Scientist: Our target is a DUF4406 domain-containing protein from Oscillospiraceae, and the binder is a nanobody. What chemical problem does the site pose?

Colleague: It is mixed. Target residues Trp73, Phe83, Phe93, Phe94 and Phe95 offer greasy, aromatic surface, while Glu66, Lys74, Asp98 and Glu105 bring charge close by. A binder has to bury the first without stranding the second. Bear in mind that every structure and every shift in binding here is computed; none has been measured.

Scientist: Here are the sequences, each numbered sequentially along its chain.

Target: MQEKRTLYLAGKITGDPYYFTKFYNAQKKLEEGGFIVVNPALLPAEGFTWEAYMRMSGAMLAECAEVCFLPDWKESKGAKYEFGEAMAQNKPFFFFADWERTQEETGKYECTAEKTDKIAFQCFACGKINVFPATHADGNTCKYCGGGLKAIGYAKKTEGSRNAEK

Starting binder: DVQLQESGGGSVQAGGSLTLSCTASGLNYRNANMGWYRQAPGKERELIATIAISGDTFYKDSVQGRFIITRDNTGDNTKSTVTLQMNRLKPEDTAVYYCNTYNLTLRRQTWGQGTRVTVSS

A model of the two together, with the target as the first chain:
């Protein structure tokens, strides 16, 4: 059973007119992945100096167990500062693009004997199905419990998942 | 279960080089960041180098340009080896060095036992 952990979300806010939606969408995906997300984009859009926003965000980062960086973080002075803080505070961190890649293969799939570009695995320990792209299929462990995996065929998207994708 | 085997520590004079190695068994390297921490006497353990799943590397300012982290993803699929090449060593680099993995899927860190590095003037 995975322990839920607090996660600070870092990325570009200043100069991005769509920053709220970007952070919100990432937050929802991370929450579905079992994180408790602290989202600085929920702070009021105005009313404070940049320095005040950074102090409030700094407190949020300090209280979280981990930090996740959105793909655009290198374009942001604030997010680059927060990267330095994560390093200085020895906080575990990861990149949203890396994490999302590991999650995209857990969409709704069904096993098939016909070759596809996805391979289905069953966990020996918890029995859950894991799907990975054929190009990166070897060497994985169960996404849910860390147990060993056995290839059981190829995977293809179910009809319901196709309609829900967009 | 992830198991870490560290090697390569020892004593060297200032200006010298050492290579640390860490082999992780039972690790899916496609789901884990790997890195190195160190702990000097009387100090807190600090993160000094990380290699992300993407292969991108990140370094603490104090070692940037002197240390190089690499990961060997060829060979045995059930193992991943991360290496820390330490160049132009200084006495302040003296510490116990710990290999670390961070599995993004499990949200779990695993630590090695540590290997001692001593840099003398």
């Amino acid at each position: 059973m995975q322990e839920k952990r607090t996660l600070y979300l870092a990325g570009k806010i200043t100069g991005d007119p769509y920053y709220f939606t970007k952070f919100y969408n990432a937050q929802k995906k991370l929450e579905e992945g079992g994180f408790i997300v602290v989202n600085p984009a929920l702070l009021p859009a105005e009313g404070f100096t940049w320095e005040a926003y950074m102090r409030m965000s700094g407190a949020m980062l300090a209280e979280c167990a981990e930090v996740c960086f959105l793909p655009d973080w290198k374009e942001s002075k604030g997010a680059k500062y927060e990267f330095g803080e994560a390093m200085a505070q020895n906080k575990p961190f990861f990149f949203f693009a890396d994490w999302e890649r590991t999650q995209e293969e857990t969409g709704k799939y069904e096993c098939t004997a016909e070759k596809t570009d996805k391979i289905a695995f069953q966990c020996f320990a918890c029995g859950k199905i894991n799907v990975f792209p054929a190009t990166h299929a070897d060497g994985n462990t169960c996404k849910y419990c860390g147990g060993g995996l056995k290839a059981i065929g190829y995977a293809k998207k179910t009809e319901g998942s196709r309609n829900a994708e967009k | 279960d992830v198991q870490l085997q560290e090697s390569g520590g020892g004593s060297v004079q200032a200006g010298g080089s050492l290579t640390l190695s860490c082999t992780a068994s039972g690790l899916n390297y496609r789901n884990a960041n790997m890195g190195w921490y160190r702990q000097a006497p009387g100090k807190e353990r600090e993160l000094i180098a990380t290699i992300a799943i993407s292969g991108d590397t990140f370094y603490k300012d104090s070692v940037q340009g002197r240390f190089i982290i690499t990961r060997d993803n060829t060979g045995d699929n059930t193992k991943s080896t991360v290496t820390l090449q330490m160049n132009r060593l200084k006495p302040e680099d003296t510490a116990v060095y710990y290999c670390n993995t961070y599995n993004l899927t499990l949200r779990r860190q695993t630590w090695g036992q540590g290997t001692r590095v001593t840099v003398s003037s």

Scientist: Does changing N28H in CDR1 with L104Q and R107F in CDR3 impair binding to the target?

Colleague: Yes, binding is predicted to be badly impaired, so the start remains the best design so far. Leu104 packs on target Phe94, Asp98 and Trp99; Gln104 keeps only Phe94. Arg107 hydrogen-bonds to the backbone of Glu3 and Gly34, and Phe107 loses those bonds while packing on Glu3, Lys4, Arg5 and Glu66. His28 gains contacts with Phe132 and Asn140, but the pose shifts. Probably a greasy ring is a poor substitute at 107 among charged, polar neighbours.

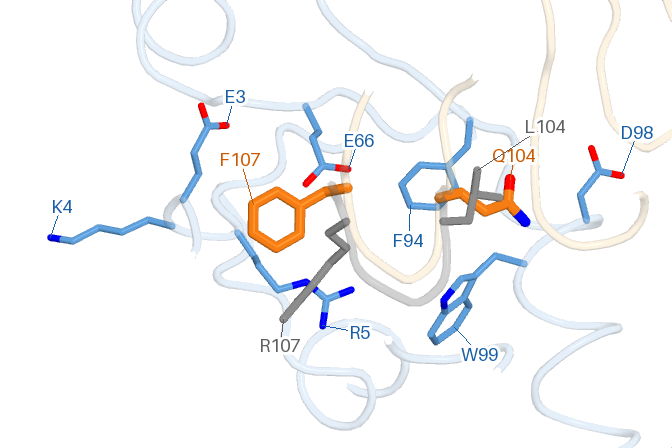
Close-up of R107F and L104Q, with the old side chains gray, the new ones orange, and target residues Glu3, Lys4, Arg5, Glu66, Phe94, Asp98 and Trp99 blue. Each close-up shows one of several predicted models, with close polar atoms joined by dashes; the text follows the consensus of the predictions, so the two can differ.

Scientist: Real talk: are N31G and N33T in CDR1, with Y102F in CDR3, bad news for binding?

Colleague: Yes, binding is predicted to suffer greatly, and nothing carries forward. In the start, Asn31 packs on target Thr102, Asn33 hydrogen-bonds to the backbone of Phe93, and Tyr102 hydrogen-bonds to Glu66. The model can't place the changed binder reliably, so there are no new contacts to read. One plausible factor is lost polarity: Phe102 has no hydroxyl to offer Glu66.

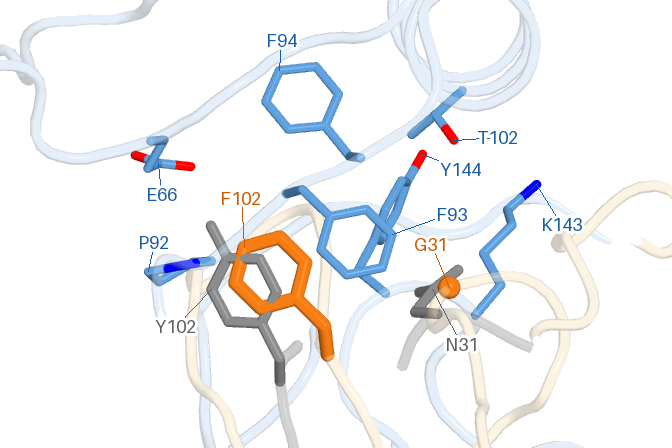
Close-up of Y102F and N31G, with target residues Glu66, Pro92, Phe93, Phe94, Thr102, Lys143 and Tyr144.

Scientist: Thinking about F58L in CDR2 and T105V in CDR3. Worth it?

Colleague: Probably not; a large fall in binding is predicted, and the start still leads. Leu58 touches the same target residues as Phe58: Trp73, Phe83 and Phe95. It may simply fill that aromatic pocket less well without a ring. Val105 loses a backbone hydrogen bond to Gln2 and packs on Thr102 instead. Nearby, binder Lys60 lets go of the Met87 backbone. The two changes can't be separated.

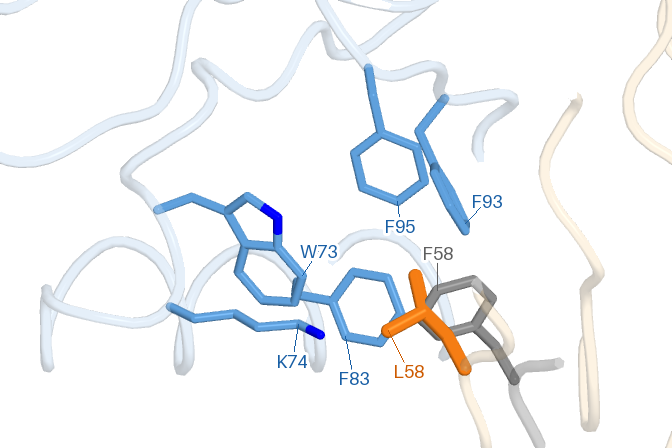
Close-up of F58L, with target residues Trp73, Lys74, Phe83, Phe93 and Phe95.

Scientist: How would binding shift if the binder took on S54L in CDR2 and Y102F in CDR3?

Colleague: It would likely weaken, by the prediction, so the start is kept. Leu54 actually gains contact, packing on target Ala97, Asp98 and Arg101 where Ser54 only grazes Asp98. Phe102 swaps the hydrogen bond to Glu66 for packing on Pro92. The pose moves too, and Leu47 and Lys60 lose hydrogen bonds to the target. The extra greasy contact evidently doesn't pay for all this, perhaps because Glu66 is left without a polar partner.

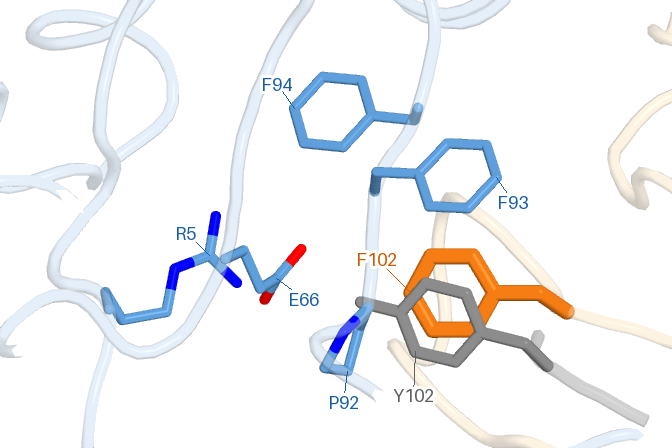
Close-up of Y102F, with target residues Arg5, Glu66, Pro92, Phe93 and Phe94.

Scientist: In what direction, if any, would N31Y in CDR1, with R107N and Q109E in CDR3, move binding?

Colleague: Upward, the prediction says, and all three changes carry forward into a new best design. Asn31 packs only on target Thr102; Tyr31 also reaches Lys143 and hydrogen-bonds to Glu105. Asn107 gives up Arg107's backbone-directed bonds but still packs on Phe35 and gains a hydrogen bond to Trp99. Residue 109 just grazes Pro92 either way. Tyr31's larger, still polar side chain is a likely contributor, though no one change can claim the gain.

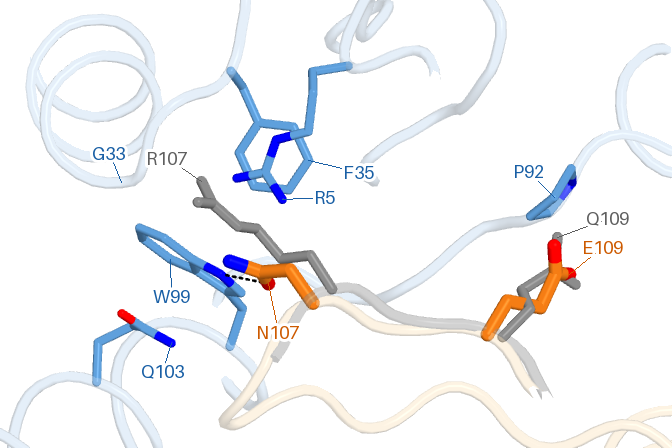
Close-up of R107N and Q109E, the old binder laid onto the new pose, with target residues Arg5, Gly33, Phe35, Pro92, Trp99 and Gln103.

Scientist: Does Y31W in CDR1, together with D56L and F58Y in CDR2, impair binding?

Colleague: Yes, severely, according to the prediction; the best design so far keeps Tyr31, Asp56 and Phe58. There, Tyr31 bonds to target Glu105, Asp56 sits at the edge of Lys74, and Phe58 packs among Trp73, Phe83, Phe93 and Phe95. With the changes, no trustworthy placement emerges, so the contacts can't say which one hurts. Leu56 does remove a negative charge beside a lysine, which may not help.

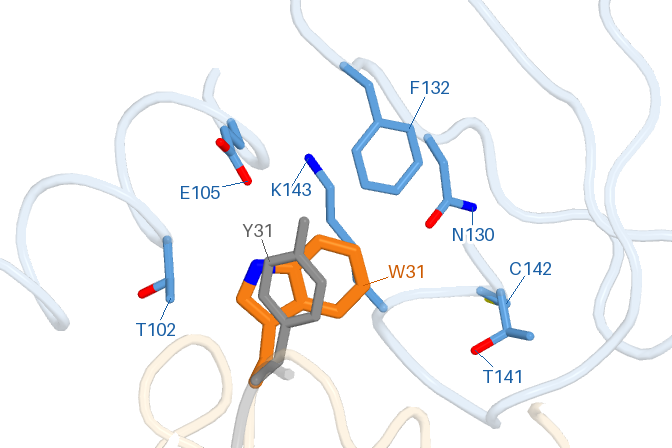
Close-up of Y31W, the variant laid onto the earlier design's pose, with target residues Thr102, Glu105, Asn130, Phe132, Thr141, Cys142 and Lys143.

Scientist: Real talk: is Y59F in CDR2 with R108N in CDR3 bad news?

Colleague: No, it's neutral news: predicted binding is about the same, and the pair isn't carried forward. Residue 59 grazes target Met87 with or without its hydroxyl, and residue 108 has no lasting contact as Arg or Asn. Changes that touch so little of the target would be expected to matter little.

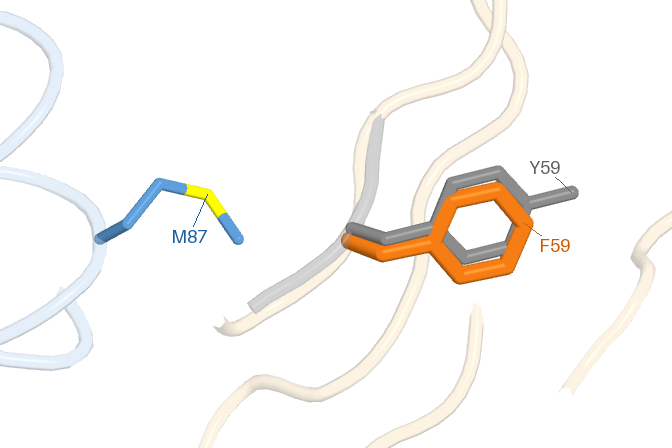
Close-up of Y59F, with target residue Met87.

Scientist: Thinking about A52M and D56E, both in CDR2. Worth it?

Colleague: Probably, yes. A gain in binding is predicted, and both changes join the best design so far. Ala52 packs on target Phe95; the longer Met52 covers Phe93 as well. Asp56 only skims Lys74, whereas Glu56 forms a salt bridge with it. Extra length seems to help both side chains reach their partners, but the step doesn't show how the gain divides between them.

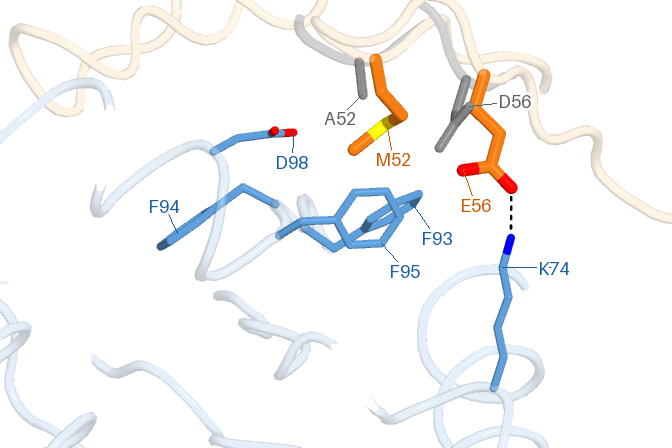
Close-up of A52M and D56E, with target residues Lys74, Phe93, Phe94, Phe95 and Asp98.

Scientist: How would binding shift with N28D and Y29F, neighbours in CDR1?

Colleague: It would probably strengthen, and both are kept in a new best design. The contacts don't readily explain why. Asn28 hydrogen-bonds to target Thr141 and the Cys142 backbone, while Asp28 only skims Lys143 and Tyr144. Residue 29 has no steady contact before or after. Elsewhere, binder Thr105 gains hydrogen bonds to Gln103 and Thr106. A negative charge near Lys143 might be favourable, but that is a tentative reading.

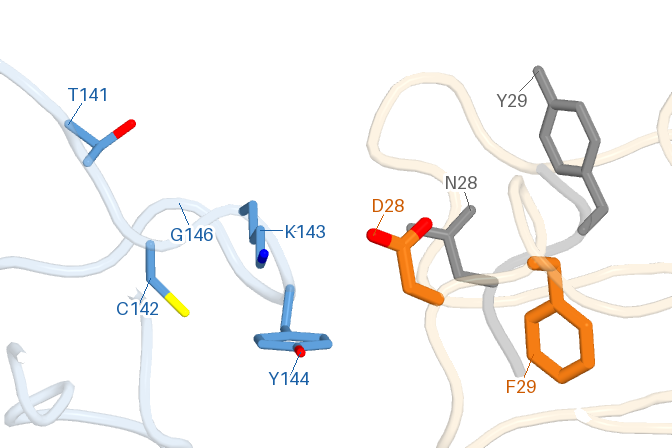
Close-up of N28D and Y29F, with target residues Thr141, Cys142, Lys143, Tyr144 and Gly146.

Scientist: In what direction would L104R and N107F, both in CDR3, move binding?

Colleague: Downward, and by a lot, in the prediction; Leu104 and Asn107 stay. Arg104 wins a salt bridge with target Glu66 but loses Leu104's packing on Asp98 and Thr102 and its backbone bond to Gln103. Phe107 packs on Arg5, Gly34 and Phe35, yet drops Asn107's hydrogen bonds to Arg5, the Gly33 backbone and Trp99. The pose shifts, and Tyr31 loses Glu105. The new salt bridge apparently can't make up for so many lost contacts.

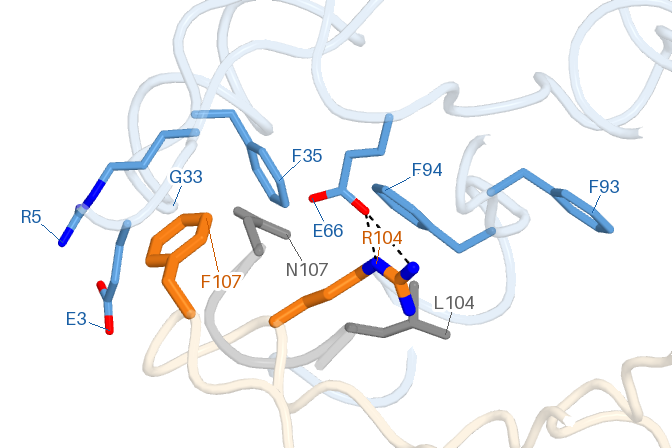
Close-up of L104R and N107F, with target residues Glu3, Arg5, Gly33, Phe35, Glu66, Phe93 and Phe94.

Scientist: Does combining Y31T in CDR1, M52I in CDR2 and T105W in CDR3 impair binding?

Colleague: Yes, binding is predicted to be impaired, so the best design so far is unchanged. Trp105 makes plenty of new contacts, including target Lys118 and Val131, but the pose shifts to accommodate it. Thr31 keeps Thr102 and loses Glu105 and Thr106; Ile52 keeps Phe95 and loses Phe93. The smaller residue at 31 probably can't span what Tyr31 does.

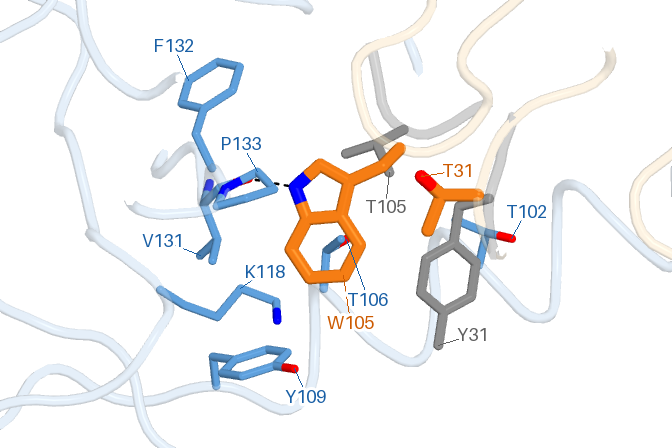
Close-up of T105W and Y31T, the old binder laid onto the new pose, with target residues Thr102, Thr106, Tyr109, Lys118, Val131, Phe132 and Pro133.

Scientist: Real talk: is Y31S in CDR1 with I53R in CDR2 bad news?

Colleague: Yes, binding is predicted to suffer, and neither change is kept. Ser31 barely reaches target Thr102 and loses Tyr31's bond to Glu105. Arg53 takes over Glu105 with a salt bridge, and also bonds to Thr102 and the Asp98 backbone. But it lies close to Arg101, and that like charge may offset some of the benefit.

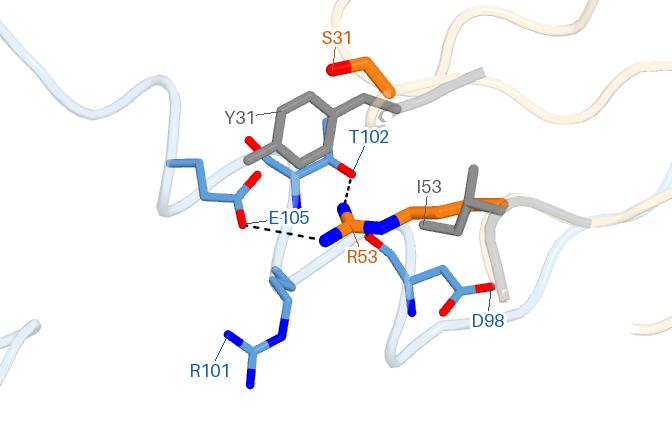
Close-up of I53R and Y31S, the old binder laid onto the new pose, with target residues Asp98, Arg101, Thr102 and Glu105.

Scientist: Thinking about L104P and N107V in CDR3. Worth it?

Colleague: Probably not; binding is predicted to fall sharply, and the best design so far stands. Pro104 packs on target Phe94 and Trp99 but loses Asp98, Thr102 and the backbone bond to Gln103. Val107 touches only Arg5, without any of Asn107's hydrogen bonds. A nonpolar side chain at 107 likely wastes a polar setting.

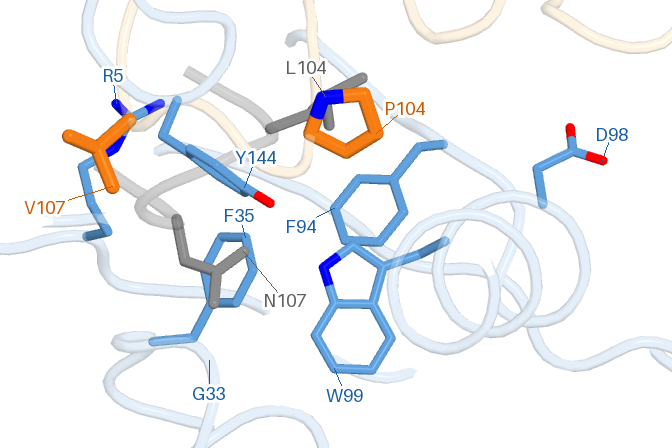
Close-up of L104P and N107V, with target residues Arg5, Gly33, Phe35, Phe94, Asp98, Trp99 and Tyr144.

Scientist: How would binding shift with L27I in CDR1 plus I53R and F58L in CDR2?

Colleague: It would likely weaken, with a large predicted drop, so none of the three carries forward. Arg53 again pairs with target Glu105, while Tyr31 loses its own bond there. Leu58 holds Phe83 and Phe95 but gives up Trp73 and Phe93, as might be expected of a smaller side chain with no ring. Ile27 packs on Tyr144, a modest addition.

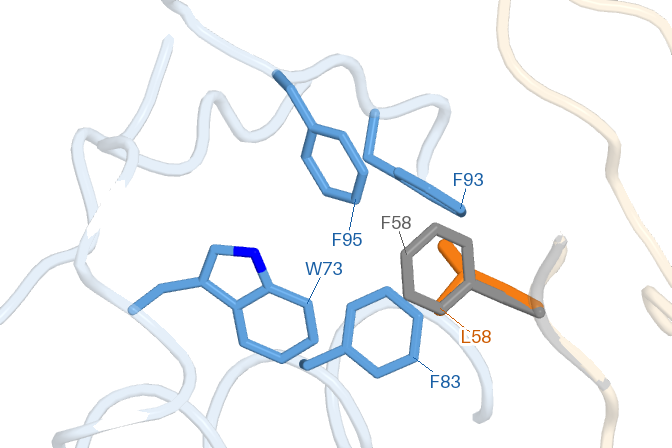
Close-up of F58L, the old binder laid onto the new pose, with target residues Trp73, Phe83, Phe93 and Phe95.

Scientist: In what direction would D28S in CDR1 and N107D in CDR3 move binding?

Colleague: Downward, again by a large predicted margin; Asp28 and Asn107 remain. Asp107 still packs on target Phe35 but loses every hydrogen bond Asn107 makes. Ser28 loses the light contact with Lys143 and Tyr144. Asp107 is nearly the same size as Asn107, so its negative charge is the likelier problem at that position.

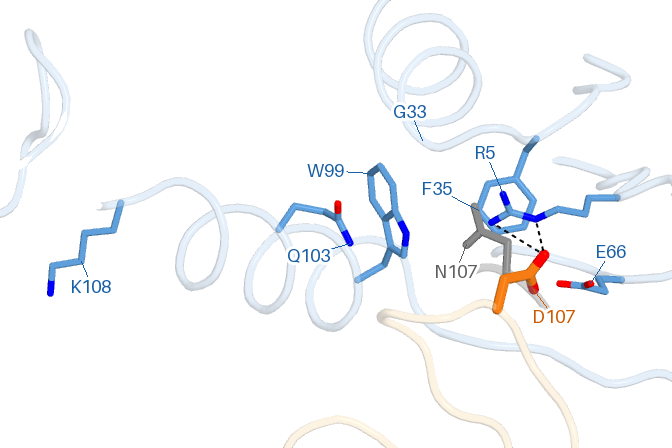
Close-up of N107D, with target residues Arg5, Gly33, Phe35, Glu66, Trp99, Gln103 and Lys108.

Scientist: Does L27A in CDR1 with M52T in CDR2 impair binding?

Colleague: Yes, binding is predicted to be impaired, and the best design so far keeps Leu27 and Met52. Thr52 packs on target Phe95 but no longer on Phe93, and Ala27 loses its faint touch on Lys128 and Tyr144. Thr105 also drops its bond to Thr106. The shorter, more polar Thr52 probably covers the aromatic patch less well.

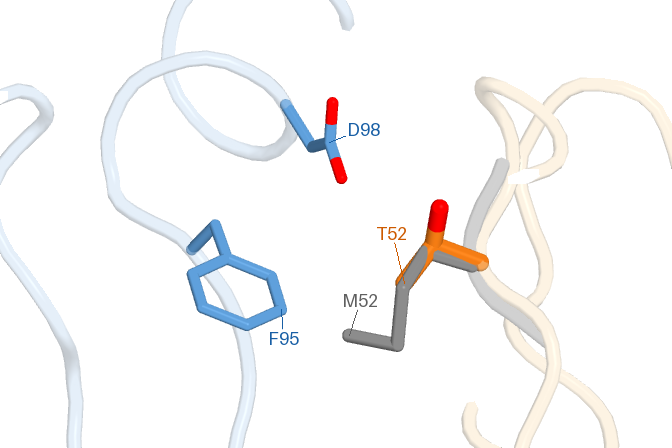
Close-up of M52T, the old binder laid onto the new pose, with target residues Phe95 and Asp98.

Scientist: So which design comes out on top?

Colleague: The one carrying N28D, Y29F, N31Y, A52M, D56E, R107N and Q109E, predicted to bind far better than the start.

Final binder: DVQLQESGGGSVQAGGSLTLSCTASGLDFRYANMGWYRQAPGKERELIATIMISGETFYKDSVQGRFIITRDNTGDNTKSTVTLQMNRLKPEDTAVYYCNTYNLTLNRETWGQGTRVTVSS

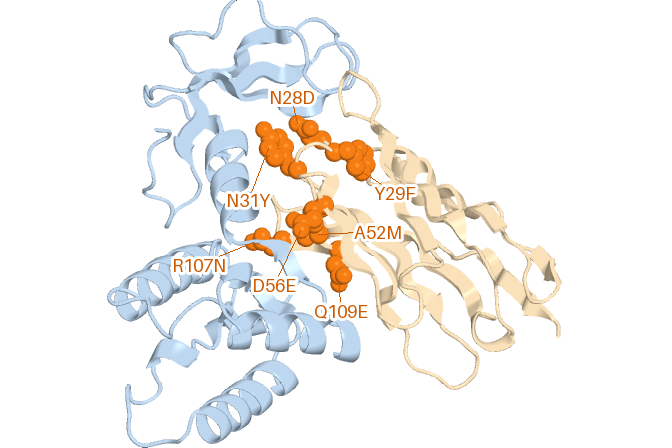
The whole final complex, with the target pale blue, the binder pale orange, and the side chains that differ from the start shown as orange spheres.

Scientist: What does this target want from a binder?

Colleague: The predictions favor greasy side chains over the aromatic patch: Phe58, Met52 and Leu104. Leu at 58, Ile or Thr at 52, and Gln, Arg or Pro at 104 all accompany losses. Around that core they favor polar groups with definite partners: Tyr31 for Glu105, Tyr102 for Glu66, Glu56 for Lys74, and neutral, compact Asn107 for Trp99 and the nearby backbone.

Scientist: And what should be avoided?

Colleague: Shrinking Tyr31, stripping the hydroxyl from Tyr102, or putting Phe, Val or Asp at 107. Be wary too of a new salt bridge that costs existing contacts, as with Arg53 and Arg104. Every step combines changes, so these are leanings for each position, not isolated proofs.